# Reading a helical interface on UPF0352 protein PCNPT3_07245

The target is UPF0352 protein PCNPT3_07245, from Alteromonadales.

Target sequence: MPIISKYSSQKIENILNEVMDVLHNNDVSVDLSLMILGNSITHIINGQVPTHKRAEISEKFVKALSASINKKDK

Starting binder sequence: SSSADDFQSFMEKLKEKLGDNEEKLRKLLALFALQLIFLALFLDKKKEKGSGDDGEFTDEDWEELFEAMEEMTEIFQKEFEKS

Predicted starting complex, target first:
């Protein structure tokens, strides 16, 4: 069963909005927000992801973020 | 490199590459948060079900997560292009 089908799009969107609200309400700059999230994901990966899967998860994060940046602006 | 510092270094390079493009920085932030939420929900599912003493996810479980991450990234990009 896919993880997405267990959680509705509305629930995922609500959690995302709450995370973004926390950063906004504490006046966290976009720069600092990226560092905080980077530290958070690193902590989760090192603490809860098996060593042999860490590279794949890190690669997926890097790939997703790189694709978002490298997209043409036209 | 071999530590969490390598991921932070990658994030610094991405930010530097984007420069002062605040719109793209906000998209990057939202996508990062989304992927983090997916990972957290996936790991929470491990604690809820199939997580006894041999509660490691199978290779198929991990592949399902990777496919969901790719799929959500594509949906996220399409939604932000619409707006």
């Amino acid at each position: 069963m896919p993880i997405i089908s267990k959680y509705s799009s509305q629930k995922i969107e609500n959690i995302l909005n709450e995370v973004m609200d926390v950063l906004h309400n504490n006046d966290v700059s976009v720069d600092l927000s990226l560092m905080i999230l980077g530290n958070s994901i690193t902590h989760i990966i090192n603490g809860q992801v098996p060593t042999h899967k860490r590279a794949e998860i890190s690669e997926k994060f890097v790939k997703a973020l790189s694709a978002s940046i490298n997209k043409k602006d036209k | 490199s071999s530590s969490a510092d390598d991921f932070q270094s990658f994030m610094e390079k991405l930010k530097e590459k984007l420069g002062d493009n605040e719109e793209k920085l906000r998209k990057l932030l939202a996508l990062f948060a989304l992927q983090l939420i997916f990972l957290a929900l996936f790991l929470d599912k491990k604690k809820e079900k199939g997580s006894g003493d041999d509660g490691e996810f199978t290779d198929e479980d991990w592949e399902e997560l990777f496919e969901a991450m790719e799929e959500m990234t594509e949906i996220f990009q399409k939604e932000f292009e619409k707006s």

The structures and the binding effects described here are all computed estimates, not measurements, and only experiments could confirm them.

## Helix 1 and the centre of helix 2

Problem: On helix 1 of the binder, what happens when Q8G removes a polar side chain and E12W swaps an acid for a large aromatic ring?

Solution: The predicted effect is neutral, and the starting design remains the current lead. Binder Q8 hydrogen-bonds to target N39, and G8 loses that bond. Position 12 has no lasting contact with the target either as glutamate or as tryptophan. The Q8 bond probably contributes little, and a large ring seems to add nothing where it meets no partner.

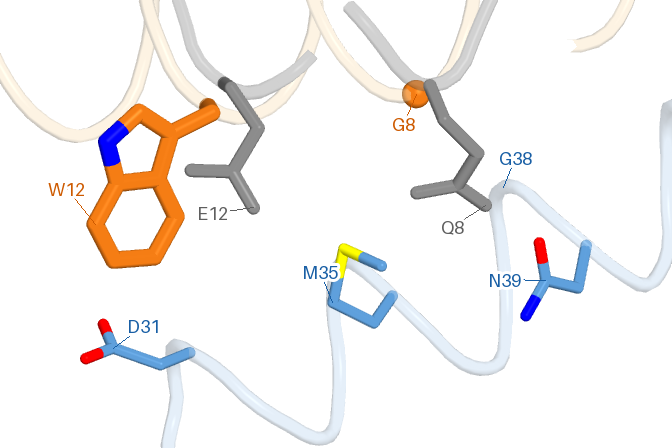
Close-up of Q8G and E12W near target D31, M35, G38 and N39, with the old side chains gray, the new ones orange and the target's residues blue. Only one of the repeated predictions is pictured each time, with dashes for its possible hydrogen bonds; the discussion ignores those that don't recur across predictions.

Problem: Helix 2 carries L29I, a change of shape at equal size, and A33V, a small gain in bulk. Does either matter to the prediction?

Solution: The variant outperforms the starting design in silico and becomes the current lead. Binder L29 already sits against target M20, S33, L34 and L37; I29 keeps these and adds V30. A33 only grazes L16, V19 and L37, whereas V33 rests firmly on them and on M20. The likeliest reason is that valine's extra hydrophobic bulk fills space alanine leaves open, though the two mutations are not separated here.

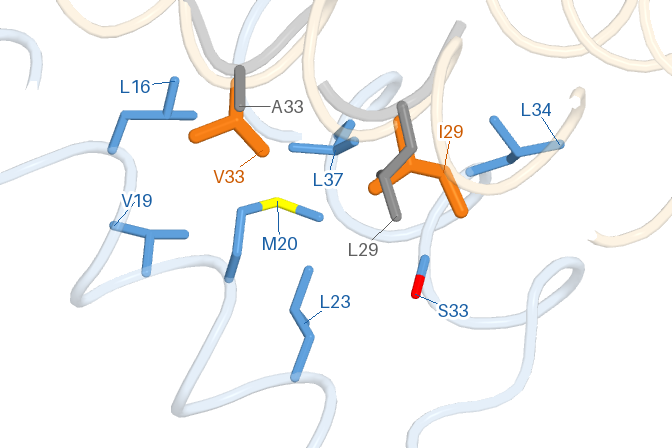
Close-up of L29I and A33V with target L16, V19, M20, L23, S33, L34 and L37.

Problem: F10L trims an aromatic ring on helix 1, while R26Q removes a positive charge from helix 2. Can the interface absorb both?

Solution: It can: the variant ranks level with the current lead, which stays in place. Binder L10 still covers target V62 and L65, just as F10 does. R26 hydrogen-bonds through its side chain to the backbone of target V28 and lies against V30; Q26 loses the bond and has only slight contact with M20 and V30. Leucine is probably hydrophobic enough for position 10, and the arginine's bond looks dispensable.

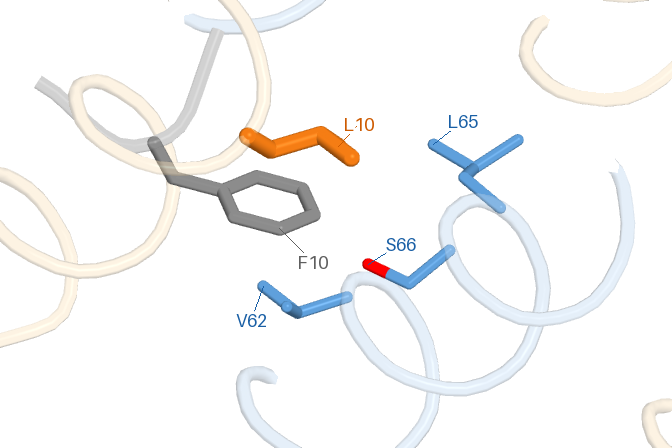
Close-up of F10L with target V62, L65 and S66.

## Helix 3 and the hydrophobic faces of helices 1 and 2

Problem: W62Q replaces a large aromatic residue on helix 3 with a polar one, and F80D puts an acid near the end of the same helix. How does the prediction respond?

Solution: The predicted effect is again neutral, and the current lead is unchanged. Binder W62 lies over target V49, P50, K53 and I57. Q62 gives up most of that surface but keeps I57, reaches K60 and hydrogen-bonds to E56. Position 80 has no lasting target contact before or after. The new polar contact may offset the lost hydrophobic cover at position 62.

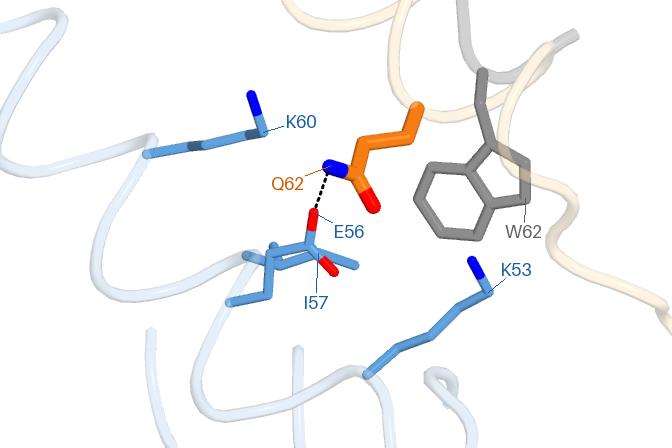
Close-up of W62Q with target K53, E56, I57 and K60, the old binder laid onto the new pose.

Problem: Four mutations arrive together: K17W and L18Y on helix 1, L36E on helix 2 and F76K on helix 3. What becomes of the complex?

Solution: The variant underperforms the current lead by a wide margin in silico and is not carried forward. The model no longer settles on a reliable placement, so its new contacts cannot be read. In the lead, binder L18 rests on target I69, and L36 on S40, I41 and I44; K17 has only a light touch on N70, and F76 has no lasting contact. A negative charge facing I41 and I44 is a plausible cause, but no single mutation is isolated.

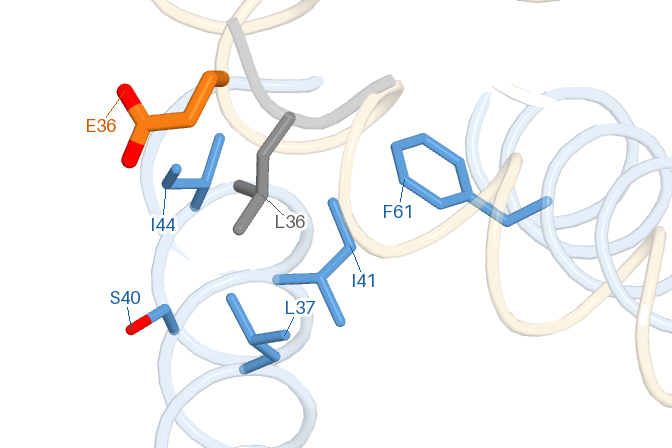
Close-up of L36E with target L37, S40, I41, I44 and F61, the variant laid onto the earlier design's pose.

Problem: L18Q and V33S introduce polar side chains on helices 1 and 2, L31Y adds a ring with a hydroxyl, and F80I changes helix 3. Which way does this variant go?

Solution: The predicted effect is negative, so the current lead holds. Binder V33 sits snugly against target L16, V19, M20 and L37, but S33 only skims them. L18 gives up I69 for a faint contact with K72. Y31 still covers L65, and position 80 remains without a lasting contact. The small, polar serine probably suits this greasy pocket poorly, although L18Q may share the blame.

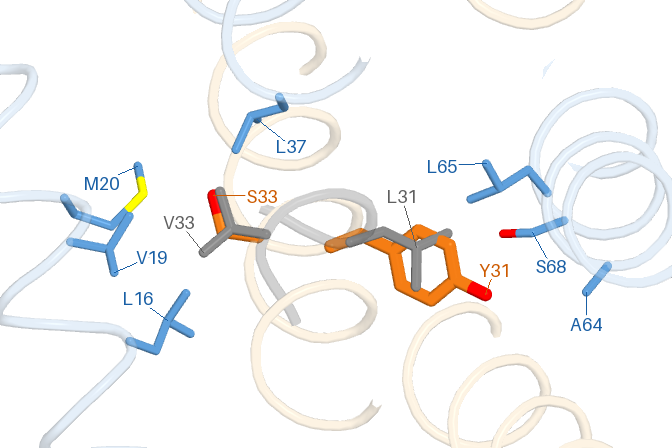
Close-up of V33S and L31Y with target L16, V19, M20, L37, A64, L65 and S68.

Problem: F7K and Q8M alter neighbouring residues on helix 1, while T73N and E81L alter helix 3. Does the binder tolerate a lysine at position 7?

Solution: This variant ranks lower than the current lead and is dropped. Its predicted placement is too uncertain for the new contacts to be interpreted. Before the change, binder F7 lies against target I41, I45, S58 and F61, Q8 hydrogen-bonds to N39, and T73 touches A64; E81 is only loosely near K71. Lysine's charge is likely a poor match for the hydrophobic surface under F7, but the other three mutations cannot be ruled out.

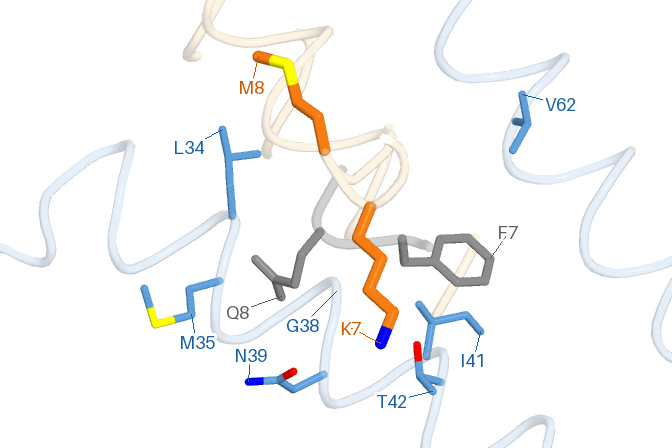
Close-up of F7K and Q8M with target L34, M35, G38, N39, I41, T42 and V62, the variant laid onto the earlier design's pose.

## The start of helix 1

Problem: S3F places a large aromatic side chain near the beginning of helix 1, and F32M takes one away from helix 2. Is the exchange worthwhile?

Solution: The variant ranks higher than the current lead and replaces it. Binder S3 merely brushes target T42 and N46, whereas F3 covers G38, I41, T42, I45, S58, F61 and V62, and its backbone hydrogen-bonds to S58. M32 keeps L37 and L65 but releases G38, I41 and F61. The broad hydrophobic contact gained by F3 probably outweighs what M32 gives up.

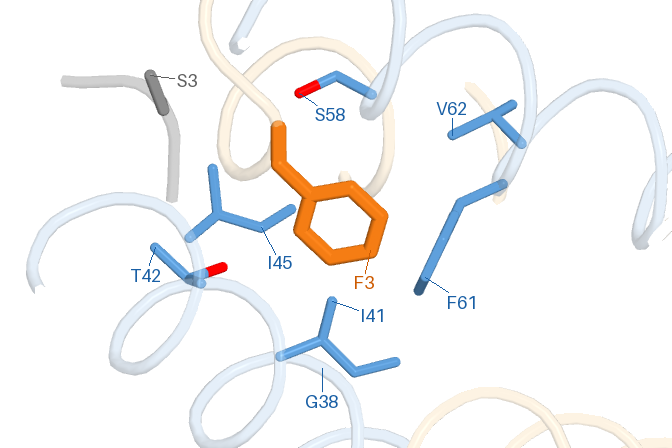
Close-up of S3F with target G38, I41, T42, I45, S58, F61 and V62, the old binder laid onto the new pose.

Problem: What if position 3 becomes small and polar through F3T, while K17V removes a positive charge further along helix 1?

Solution: The predicted effect is negative, and the current lead stays. Binder T3 loses the wide hydrophobic patch and the backbone bond to target S58, keeping S58 only as a neighbour alongside R54. K17 rests on I69 and hydrogen-bonds to N70; V17 has no lasting contact. Threonine is probably too small to replace the phenylalanine, but the loss at position 17 could also contribute.

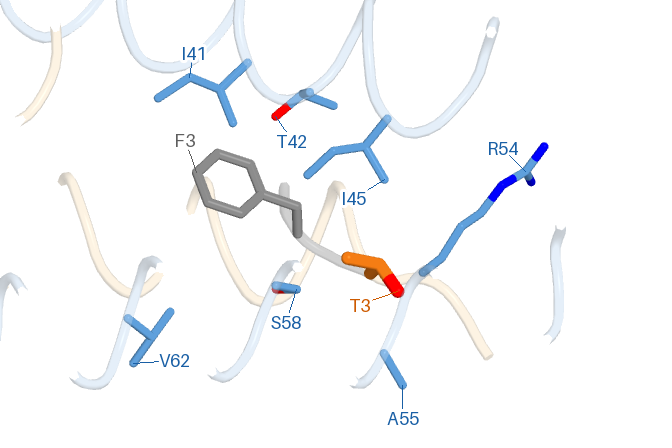
Close-up of F3T with target I41, T42, I45, R54, A55, S58 and V62.

## Helix 2 around position 37, and its neighbours

Problem: E22Q and I37V make modest changes on helix 2, while D59M and E71Y replace two acids on helix 3. Do they help together?

Solution: They do not: the variant underperforms in silico, leaving the current lead in place. Binder I37 fits against target I15 and L16, while the shorter V37 makes only weak contact with I12 and I15. Q22 loses V30. M59 exchanges a salt bridge with K53 for ordinary contact, and Y71 moves from P2 to I4. Lost hydrophobic reach at position 37 and lost charge pairing at 59 are both reasonable suspects.

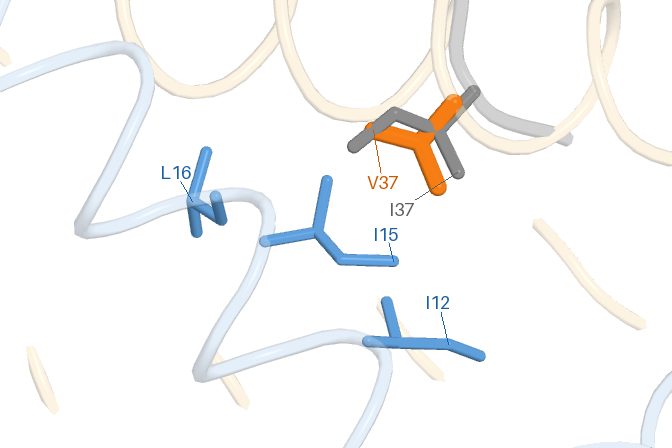
Close-up of I37V with target I12, I15 and L16.

Problem: If a shorter side chain is one test of position 37, I37W is the opposite. It comes with M32Y, also on helix 2. Is there room for two larger aromatics?

Solution: The predicted effect is strongly negative, and the current lead is kept. The model gives no dependable placement, so neither new side chain can be assigned contacts. In the lead, binder M32 touches target L37 and L65, and I37 touches I15 and L16. Tryptophan may simply be too large for the space isoleucine fills, though M32Y is not tested apart from it.

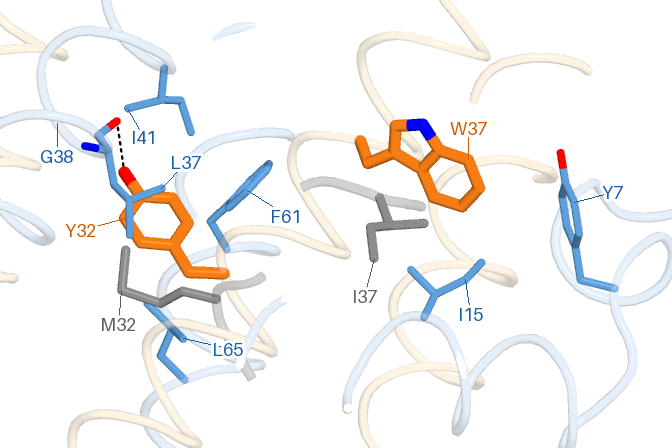
Close-up of M32Y and I37W with target Y7, I15, L37, G38, I41, F61 and L65.

Problem: I37G strips the side chain from position 37, and M69K adds a positive charge on helix 3. Can the rest of the interface compensate?

Solution: It cannot, according to the prediction: the variant ranks far lower, and the current lead remains. Once more the binder's placement is unreliable. Before the change, binder I37 holds target I15 and L16, and M69 lies against K60 and F61. Glycine leaves nothing to fill the first site, and lysine brings like charge towards target K60. Either could plausibly do the damage.

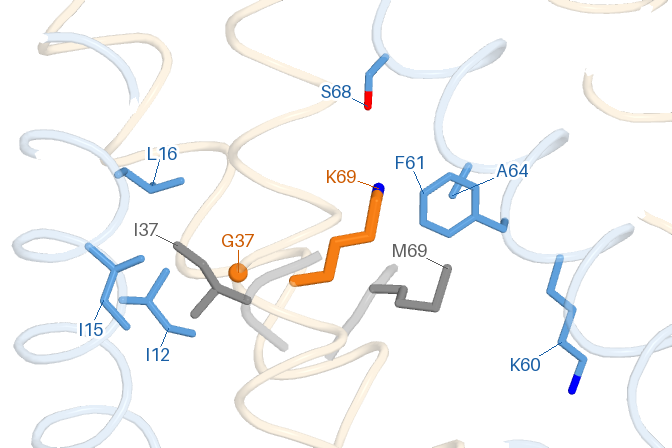
Close-up of I37G and M69K with target I12, I15, L16, K60, F61, A64 and S68.

Problem: F3T appears again, this time with I29L on helix 2. Does the new partner change the result?

Solution: The variant still ranks lower than the current lead, which is retained. Binder T3 reaches only target R54 and A55, far less than F3 covers. L29 trades V30 for L23 and keeps M20, S33, L34 and L37, so its own contacts change little. The loss of hydrophobic surface at position 3 is the more likely cause, though this pair alone does not prove it.

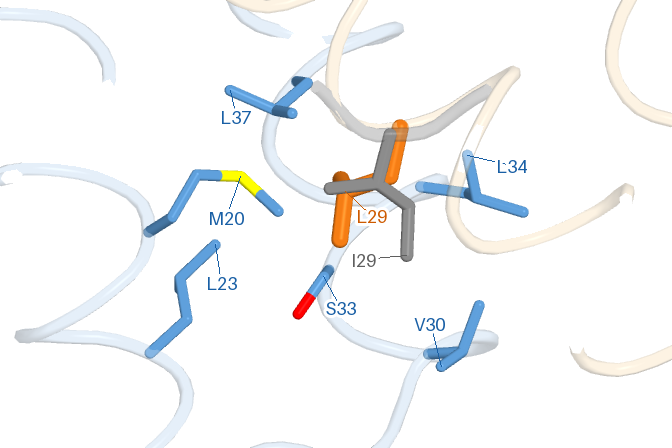
Close-up of I29L with target M20, L23, V30, S33, L34 and L37.

## The helix 3 face and the seam with helices 1 and 2

Problem: Q8M and Q35L replace polar residues with hydrophobic ones, while L14A and T73A shrink two side chains. What is the net effect?

Solution: The predicted effect is positive, and this variant becomes the current lead. Binder L35 keeps target F61 and L65 while dropping Q35's side-chain hydrogen bond to the backbone of F61. A73 still touches A64. A14 retains only a trace of L14's contact with I69, and M8 just reaches M35. Leucine may suit the hydrophobic neighbours of position 35, but the contacts do not show which mutation brings the gain.

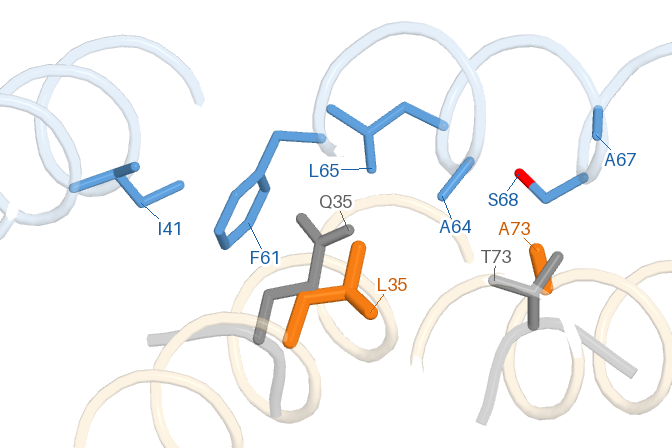
Close-up of Q35L and T73A with target I41, F61, A64, L65, A67 and S68.

Problem: Three aromatic or hydrophobic positions on helix 3 change within the same broad class: W62Y, M69F and F80I. Can such conservative swaps move the prediction?

Solution: They do, and by a large margin: the variant ranks far higher and becomes the current lead. Binder Y62 keeps target K53 and exchanges P50 for I57. F69 stays on K60 and F61, as M69 does, and I80 settles against S68, which F80 only grazes. These contacts suggest a modestly better fit at the end of helix 3, but they do not explain so large a gain or assign it to one mutation.

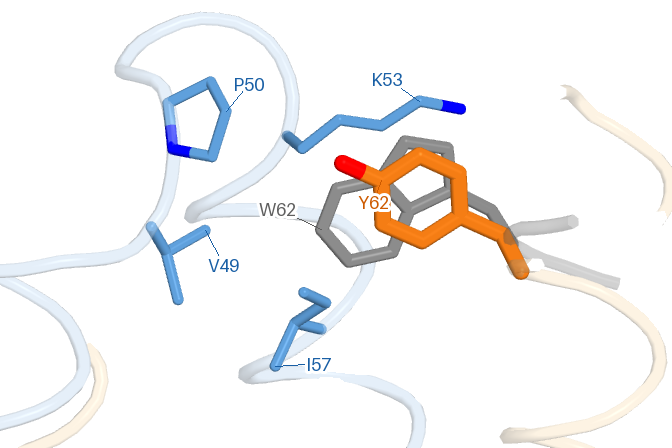
Close-up of W62Y with target V49, P50, K53 and I57.

Problem: F7H makes helix 1 more polar, M32F restores an aromatic ring on helix 2, and L43T shortens a hydrophobic residue near that helix's end. Does the lead withstand this?

Solution: The variant underperforms by a wide margin in silico and is set aside. Binder H7 keeps target G38, loses L65 and forms a side-chain hydrogen bond to the backbone of L34. F32 adds L34 to its contacts with L37 and L65, while T43 keeps Q48 but loses V49. The whole binder also shifts. Reduced hydrophobic cover at positions 7 and 43 is a possible reason, with the individual shares unknown.

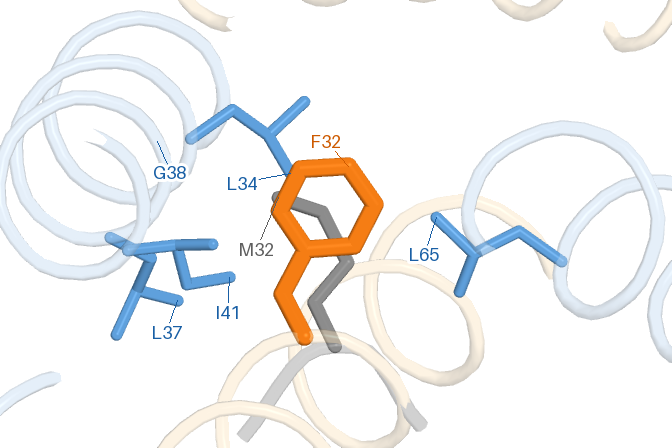
Close-up of M32F with target L34, L37, G38, I41 and L65.

Problem: I29L returns without F3T, now beside E64M, which removes an acid from helix 3. Does either matter in this setting?

Solution: The predicted effect is neutral, and the current lead is not replaced. Binder L29 swaps target V30 for L37 and keeps M20, S33 and L34. M64 touches P2 where E64 touches I3. Isoleucine and leucine, equal in size and both hydrophobic, seem interchangeable at position 29.

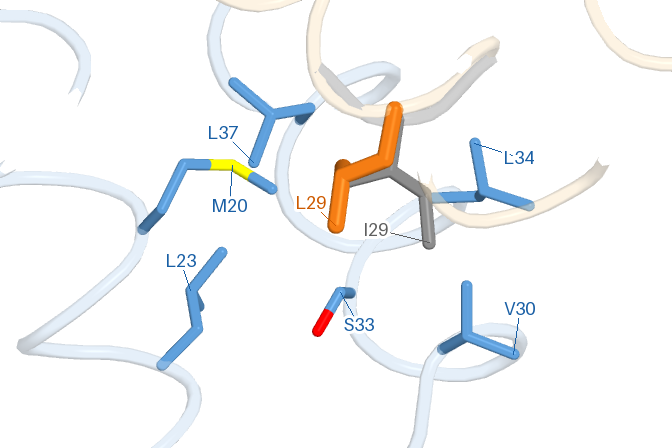
Close-up of I29L with target M20, L23, V30, S33, L34 and L37.

## The complete interface

The best design overall is the variant carrying W62Y, M69F and F80I on top of the earlier accepted mutations. It ranks far higher than the starting design in silico.

Final binder sequence: SSFADDFMSFMEKAKEKLGDNEEKLRKLIALMVLLLIFLALFLDKKKEKGSGDDGEFTDEDYEELFEAFEEMAEIFQKEIEKS

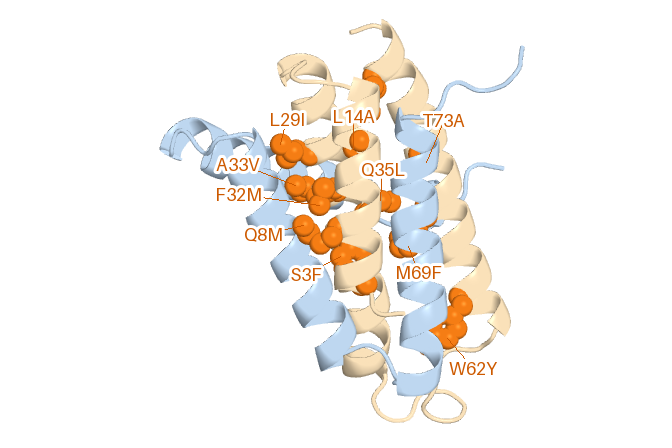
The whole final complex, with the target pale blue, the binder pale orange and the side chains that differ from the start shown as orange spheres.

## What this target wants from a binder

The predictions favor a binder that lays a continuous hydrophobic face across the target's helices. At the start of helix 1, position 3 favors a large aromatic: F3 covers target I41, I45, F61 and V62, and both variants with T3 rank lower. Position 7 also appears to want a hydrophobic residue, since the variants with K7 and H7 both do worse, though always in company.

On helix 2, binder V33 suits the pocket of target L16, V19 and L37 better than alanine or serine appears to. Position 37 favors isoleucine against I15 and L16; valine, tryptophan and glycine all appear in lower-ranked variants, each with other mutations. Position 29 accepts either isoleucine or leucine. Leucine at 36 is a sensible choice beside I41 and I44, where a glutamate accompanies a severe loss.

On helix 3, the best design uses Y62, F69 and I80, a combination whose parts remain untested singly. Position 62 also tolerates glutamine in an earlier setting, so an aromatic there is not strictly required. F69 lies against target K60 and F61, where a lysine is best avoided. Keeping D59 paired with target K53 is prudent, but its value is not isolated.

Above all, the predictions advise against putting charge or small polar groups into the hydrophobic centre, and against judging a mutation by its number of contacts alone.